# A nanobody against the ribonuclease P protein component

Target, the ribonuclease P protein component: MRRSLTKSERLGKLSDIKRTFASGKRFSAPGAKLVFKTNELEYSRFMVTLVRNYGNSIQRNRAKRIGKEVFRLNKHRIKPGFDIVMVFFPNEDNYLPRETQMLKLLKKAGLYSSGGTQD

Starting nanobody, numbered sequentially rather than by an antibody scheme: QVQLVESGGGLVQPGGSLRLSCAASGSTSGLIGMGWYRQAPGEQRESVASMYGNGTTAYADSVKGRFTISRDNAKNTVALQMNSLKPEDTAVYYCHALFYEDGEMVDYWGQGTQVTVSS

Modelled complex:
């Protein structure tokens, strides 16, 4: 039986993506949308994706890198057992604005554990 | 490449009914869901009803119980049955399809069809 390592935390299989959108809960903010659904795993899986007309290749690559980094740095504060899709629309391509946006959405969704008082 | 072909708009009296139809032509690998949006003059385009690949539906609160989205057999087509129409339902209605292609979310839109509810 095959096991995913770092890929085990990636949501990338089309059937899983379809399931997440079909039955998941949704929250939106200017520049981003969060879609998420419970999975049958002991951990969460993450995907950052963009709308097609997001921008040029430099902007797209930066946005994806930023979104993945926010998940990576915060994964221990994100509730396990969910498939999570973050969709970016054109907006700020800077780390701090995107981190703030993403964490706000995760908090609204009840997926972010505030284990300490932070901004 | 996907094209959305829609039909069924028109003028109707309050309390009346209309049925909109939309078919997606082209490759459907990657199709996440289809549905309907509407836009009244001077307003933002808003979601009305959506159907996903597993048959799950979602409706705007303002249309629940009056509108029914359905899938016509095996053709990646959706229909919107609109009953008990109100003047507030007057808008251009757009067929929408959401795809996941090459790592990106892609929105496809139909040309729009006018629905006018007026005495």
């Amino acid at each position: 039986m095959r096991r995913s390592l770092t890929k085990s935390e990636r949501l990338g299989k089309l059937s899983d993506i379809k399931r997440t959108f079909a039955s998941g809960k949704r929250f939106s903010a200017p520049g981003a949308k969060l879609v998420f659904k419970t999975n049958e795993l002991e951990y969460s899986r993450f995907m950052v994706t963009l709308v097609r007309n997001y921008g040029n290749s430099i902007q797209r690559n930066r946005a994806k890198r930023i979104g993945k980094e926010v998940f990576r740095l915060n994964k221990h504060r994100i509730k396990p057992g969910f498939d999570i899709v973050m969709v970016f629309f054109p907006n700020e391509d800077n780390y701090l604005p995107r981190e703030t946006q993403m964490l706000k959405l995760l908090k609204k969704a009840g997926l972010y554990s505030s284990g300490g008082t932070q901004d | 490449q996907v094209q959305l072909v829609e039909s069924g708009g028109g003028l109707v009296q309050p309390g009346g009914s209309l049925r909109l139809s939309c078919a997606a032509s082209g490759s459907t690998s990657g199709l996440i869901g289809m549905g309907w949006y509407r836009q009244a003059p001077g307003e933002q385009r808003e979601s009305v009803a959506s159907m996903y690949g597993n048959g799950t539906t979602a409706y705007a609160d303002s249309v629940k119980g009056r509108f029914t989205i359905s899938r016509d057999n095996a053709k990646n087509t959706v229909a919107l049955q609109m009953n008990s129409l109100k003047p507030e339902d007057t808008a251009v209605y757009y067929c929408h399809a959401l795809f996941y292609e090459d790592g990106e979310m892609v929105d496809y839109w139909g040309q729009g069809t006018q629905v006018t509810v007026s005495s």

Every structure and every effect on binding described here came from computation, not from an experiment.

## CDR2 and the target surface around F21 and A22

I'd call the first swap, T to W at position 56 of the binder, a predicted loser for binding the target. T56 had rested against target A22, whereas the tryptophan variant could not be placed on the target with confidence. The large indole may have been hard to accommodate, but there were no reliable new contacts to confirm this.

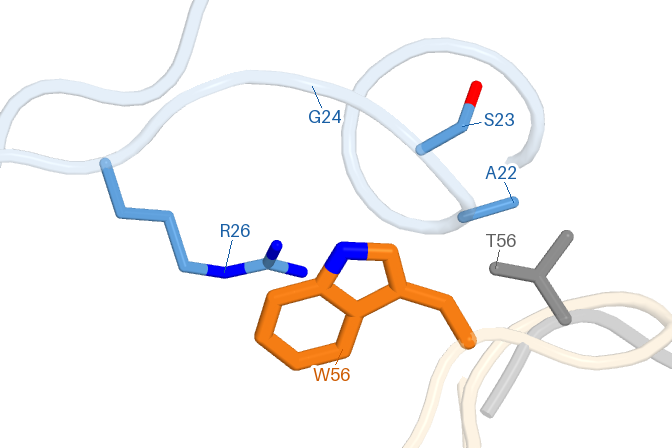
T to W at position 56, with the old side chain gray, the new one orange, and target A22, S23, G24 and R26 blue. The close-ups each come from a single predicted structure, whose polar contacts are dashed; some don't hold up in repeat predictions, and the text doesn't count them.

The binder was next altered by Y to G at position 52 and T to R at position 56, and its predicted grip loosened. Binder Y52 had lain against target F21 and A22 and hydrogen-bonded to target R26. No dependable pose emerged for the variant. Glycine offers no side chain for packing, and arginine may have been unwelcome near target R26, so either swap could have contributed.

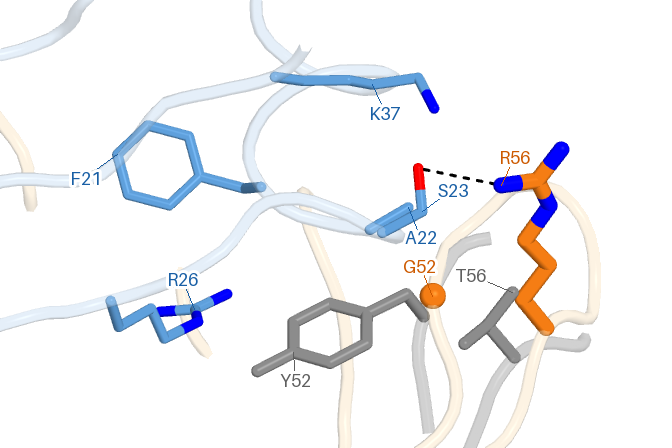
Y to G at position 52 and T to R at position 56, with target F21, A22, S23, R26 and K37.

The variant with Y to M at position 52, L to I at position 98 and E to V at position 101 looked, in the prediction, like a worse binder than the running best, still the starting design. Binder Y52 and L98 had both touched target F21, and binder E101 had formed a salt bridge with target R52. The new contacts were uncertain, but losing an aromatic ring and a charge pair was plausibly costly.

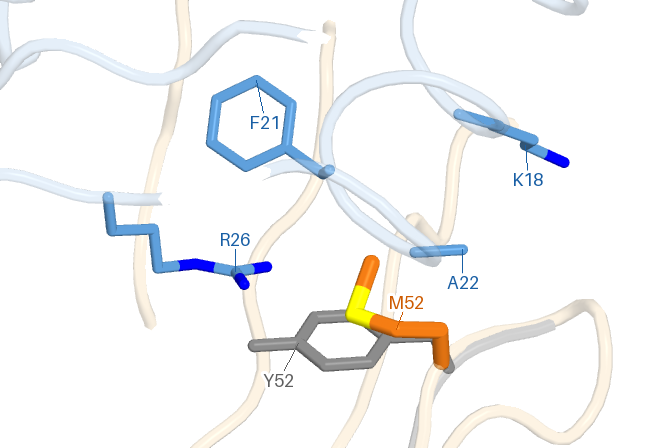
Y to M at position 52, laid onto the earlier design's pose, with target K18, F21, A22 and R26.

For G to D at position 53, the computed verdict was stabilizing for binding. The glycine had made no consistent contact, while the aspartate lay against target K18 and formed a salt bridge with it. Because this swap came alone, the gain belonged to it, most likely through pairing a new carboxylate with the positively charged lysine. D53 was carried forward in the running best.

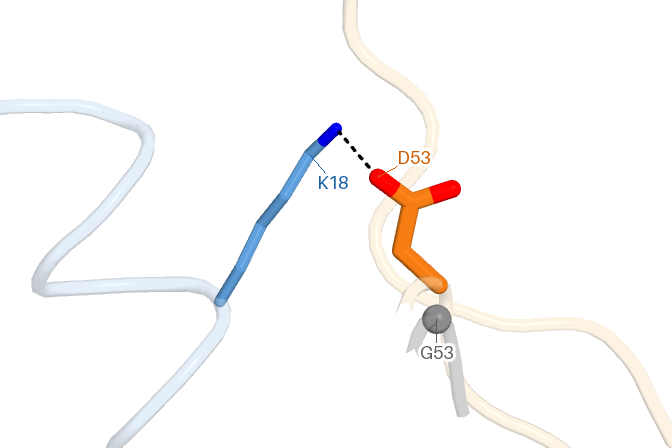
G to D at position 53, with target K18.

## CDR3 and its nonpolar and basic partners

It seemed from the model that the variant with Y to F at position 52, Y to I at position 100 and D to V at position 107 bound far less strongly than the running best. Binder Y100 had covered the nonpolar target residues L14, I17 and M47, while D107 had only grazed target V51. The variant's placement was unresolved. Isoleucine may have covered that patch poorly, and phenylalanine lacks the hydroxyl that probably linked binder Y52 to target R26.

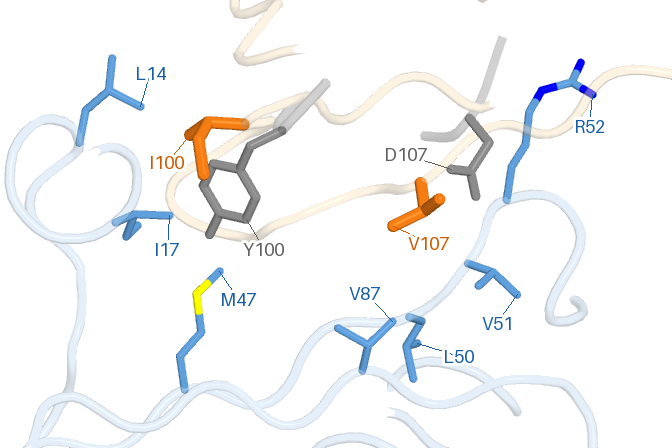
Y to I at position 100 and D to V at position 107, with target residues including L14, I17, M47 and V51.

According to the structural model, N to I at position 54, Y to L at position 100 and E to Y at position 104 together greatly decreased binding. Binder N54 had only brushed target A22, but E104 had formed salt bridges with target R52 and R60. With no trustworthy new pose, the likeliest explanations were the loss of that negative charge, the loss of the Y100 ring, or both.

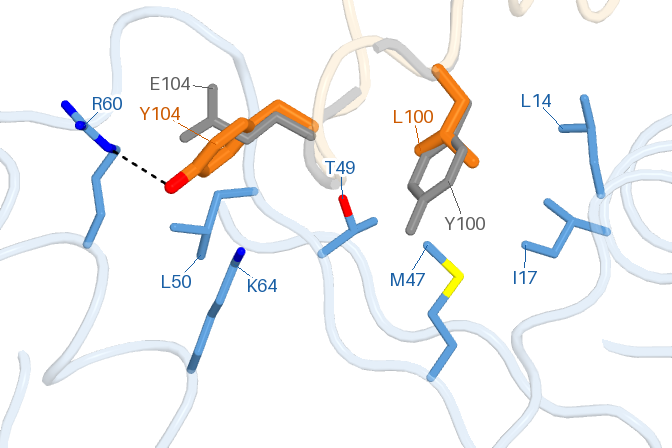
E to Y at position 104 and Y to L at position 100, with target residues including L14, I17, M47 and R60.

I'd call I to V at position 32 with E to R at position 104 a heavy loser for predicted binding. Binder I32 had leaned on target K18 and F21, and valine is one carbon smaller. Arginine reversed the charge of a side chain that had paired with target R52 and R60. Repulsion was a reasonable inference, although the pose was uncertain and neither swap was tried alone.

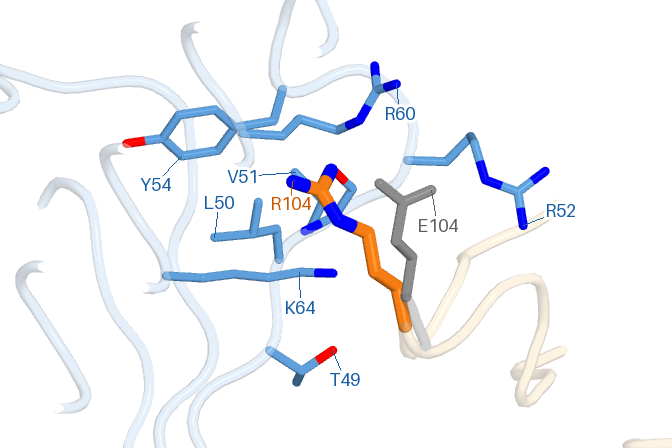
E to R at position 104, laid onto the earlier design's pose, with target residues including L50, R52, R60 and K64.

The binder was then altered by M to L at position 105, which loosened its modelled grip. M105 had nestled against target F21, T49 and V87, while its backbone hydrogen-bonded to the backbone of target L50 and R52. The variant had no well-defined placement. Leucine is also nonpolar, though branched and less flexible, and the contacts did not explain the loss.

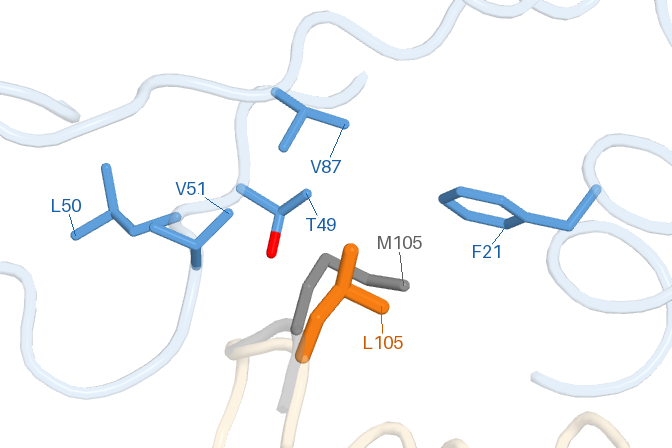
M to L at position 105, with target F21, T49, L50, V51 and V87.

The variant with E to L at position 104, M to L at position 105 and V to A at position 106 looked like a better binder than the running best in the prediction. Binder L104 gave up the salt bridges but packed against target L50, R52 and R60, plausibly using the arginines' hydrocarbon stems. L105 kept methionine's packing partners and backbone hydrogen bonds, and A106 still touched target R52.

All three swaps were carried forward. Leucine at position 105 had been unfavorable alone, so one or both neighboring swaps evidently accommodated it or outweighed its cost.

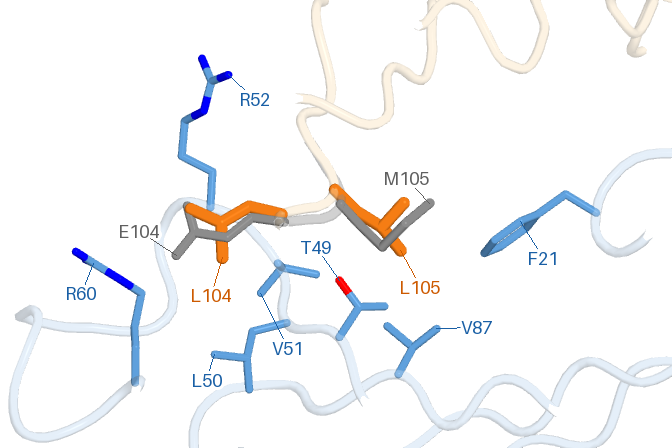
M to L at position 105 and E to L at position 104, with target residues including F21, L50, R52, R60 and V87.

For Y to F at position 52, E to W at position 101 and L to W at position 104, the computed verdict was strongly destabilizing. The swaps removed the hydroxyl of binder Y52, the charge that paired with target R52, and the leucine lying against target L50, R52 and R60. Two indoles may have crowded this area, though no reliable arrangement was available to show it.

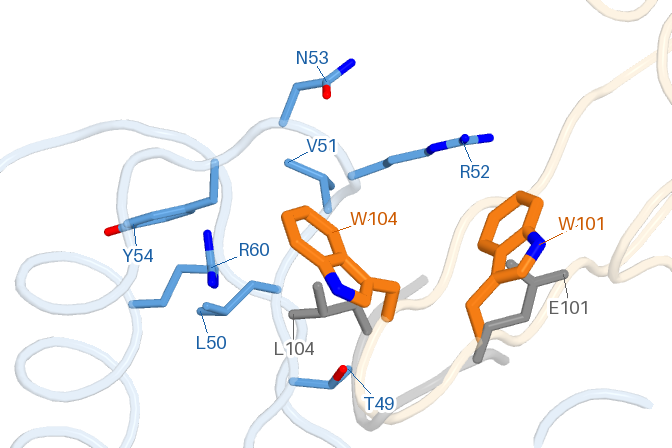
L to W at position 104 and E to W at position 101, with target residues including L50, R52 and R60.

## CDR1 and the rim of the interface

It seemed from the model that the variant with T to L at position 28 bound about as strongly as the running best. Neither threonine nor leucine made lasting contact with the target, so the added nonpolar surface presumably had nothing to lie against. The swap was not kept.

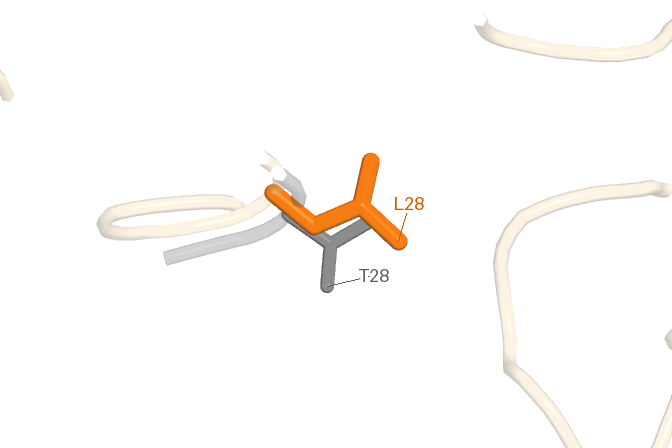
T to L at position 28, with no target residue near enough to be drawn.

According to the structural model, G to N at position 33 together with D to N at position 107 increased binding. Neither position held a steady target contact before or after. However, binder I32 regained its packing against target K18, a starting contact that had since lapsed. An indirect effect on loop shape was possible, but neither swap could be credited separately. Both joined the running best.

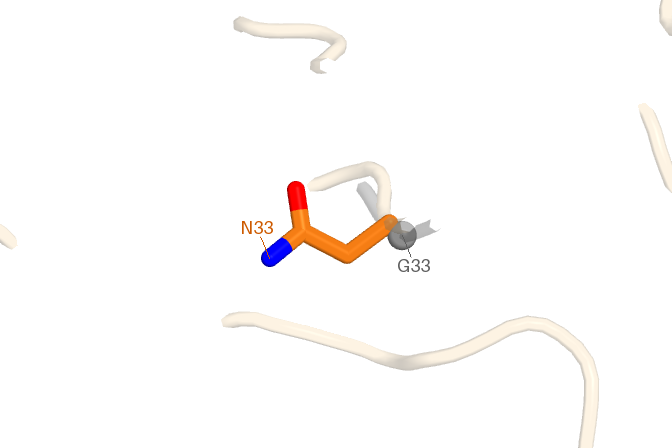
G to N at position 33, with no target residue close enough to appear.

## The CDR3 contacts around target L14, R52 and R60

I'd call T to K at position 56 with Y to K at position 100 a predicted loser by a wide margin. Binder T56 by then only skimmed target A22, whereas Y100 still covered target L14, I17 and M47. The variant could not be positioned reliably. Trading an aromatic ring for a charged group at a nonpolar patch was a likely cost, although position 56 may also have mattered.

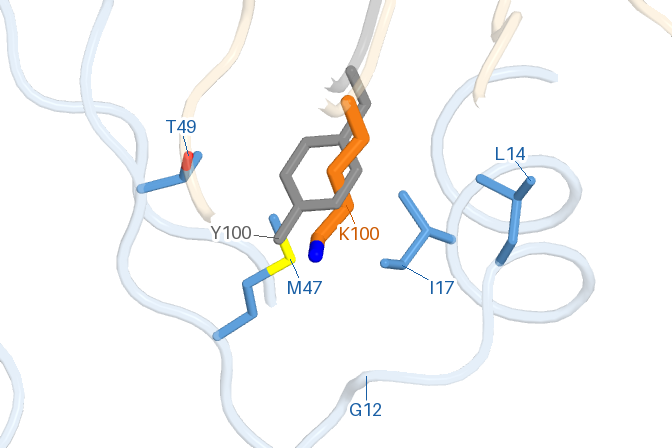
Y to K at position 100, with target G12, L14, I17, M47 and T49.

The binder was altered by G to Q at position 30, L to W at position 104 and A to Y at position 106, and its predicted grip loosened sharply. Binder G30 had lightly touched target L14 and K18, while L104 and A106 had both lain against target R52. Every swap added bulk, which suggested crowding, but the new contacts remained undetermined.

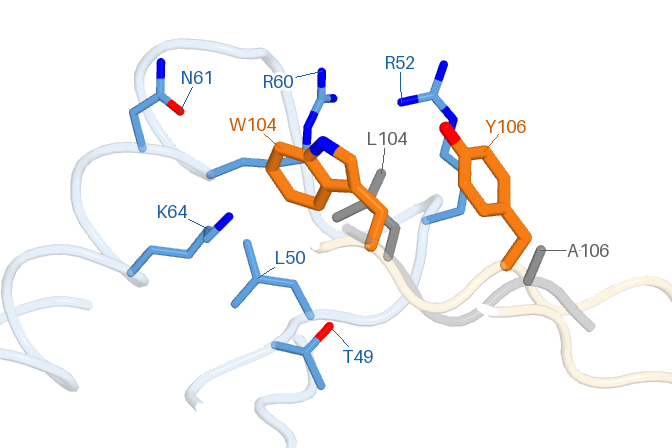
L to W at position 104 and A to Y at position 106, with target residues including L50, R52, R60 and K64.

The variant with E to R at position 101 and L to S at position 104 looked, as modelled, like a far worse binder than the running best. The salt bridge from binder E101 to target R52 gave way to a glancing contact between two arginines. Binder S104 hydrogen-bonded to target R60 but lost leucine's packing against target L50, R52 and R60. The backbone hydrogen bond from binder G103 to target K64 also disappeared. The new polar contact apparently could not repay these losses.

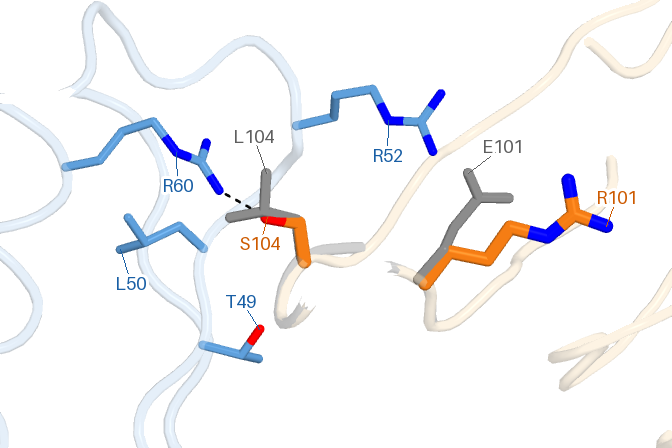
L to S at position 104 and E to R at position 101, with target T49, L50, R52 and R60.

For Y to E at position 52 with L to W at position 104, the predicted verdict was severely destabilizing. No credible pose was found. Glutamate was probably a poor substitute for the ring against target F21 and A22, and tryptophan may have been too large for leucine's place beside target L50, R52 and R60.

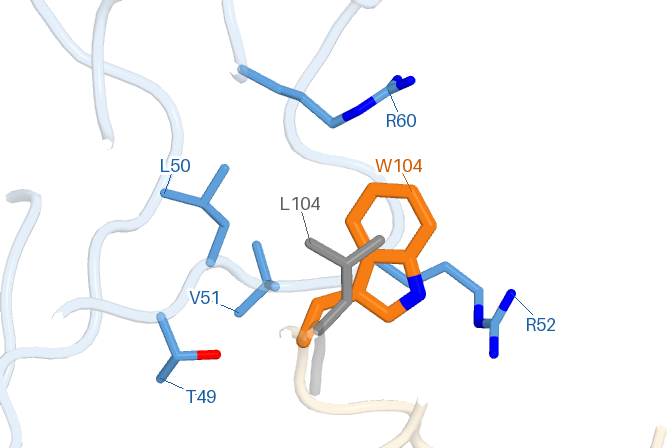
L to W at position 104, with target T49, L50, V51, R52 and R60.

## The interface as a whole

The best design overall carried N33, D53, L104, L105, A106 and N107. It was predicted to bind far better than the starting nanobody, with moderate confidence in its modelled interface.

Its sequence was: QVQLVESGGGLVQPGGSLRLSCAASGSTSGLINMGWYRQAPGEQRESVASMYDNGTTAYADSVKGRFTISRDNAKNTVALQMNSLKPEDTAVYYCHALFYEDGLLANYWGQGTQVTVSS

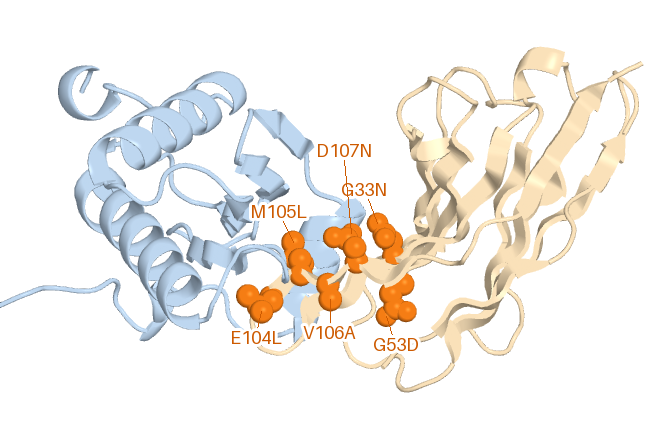
The final complex, with the target pale blue, the binder pale orange, and the side chains that differ from the start as orange spheres.

The predictions favored a binder that combined nonpolar packing with well-placed acids. Binder I32 and Y52 met target F21, with Y52 also hydrogen-bonding to target R26, while binder Y100 covered target L14, I17 and M47. Acids at binder positions 53 and 101 paired with target K18 and R52, respectively. Leucines at 104 and 105 with alanine at 106 were favored as a set. Backbone hydrogen bonds completed the interface, running from binder L31 to target K18, from binder G103 to target T49 and K64, and from binder L105 to target L50 and R52.

The predictions disfavored variants that replaced binder Y52, Y100 or E101, enlarged position 56, or put an aromatic residue, arginine or serine at 104, although most of that evidence came from combined swaps. On balance, they favored keeping the two tyrosines, offering acids to target K18 and R52, and introducing leucine at 105 only together with its neighboring swaps.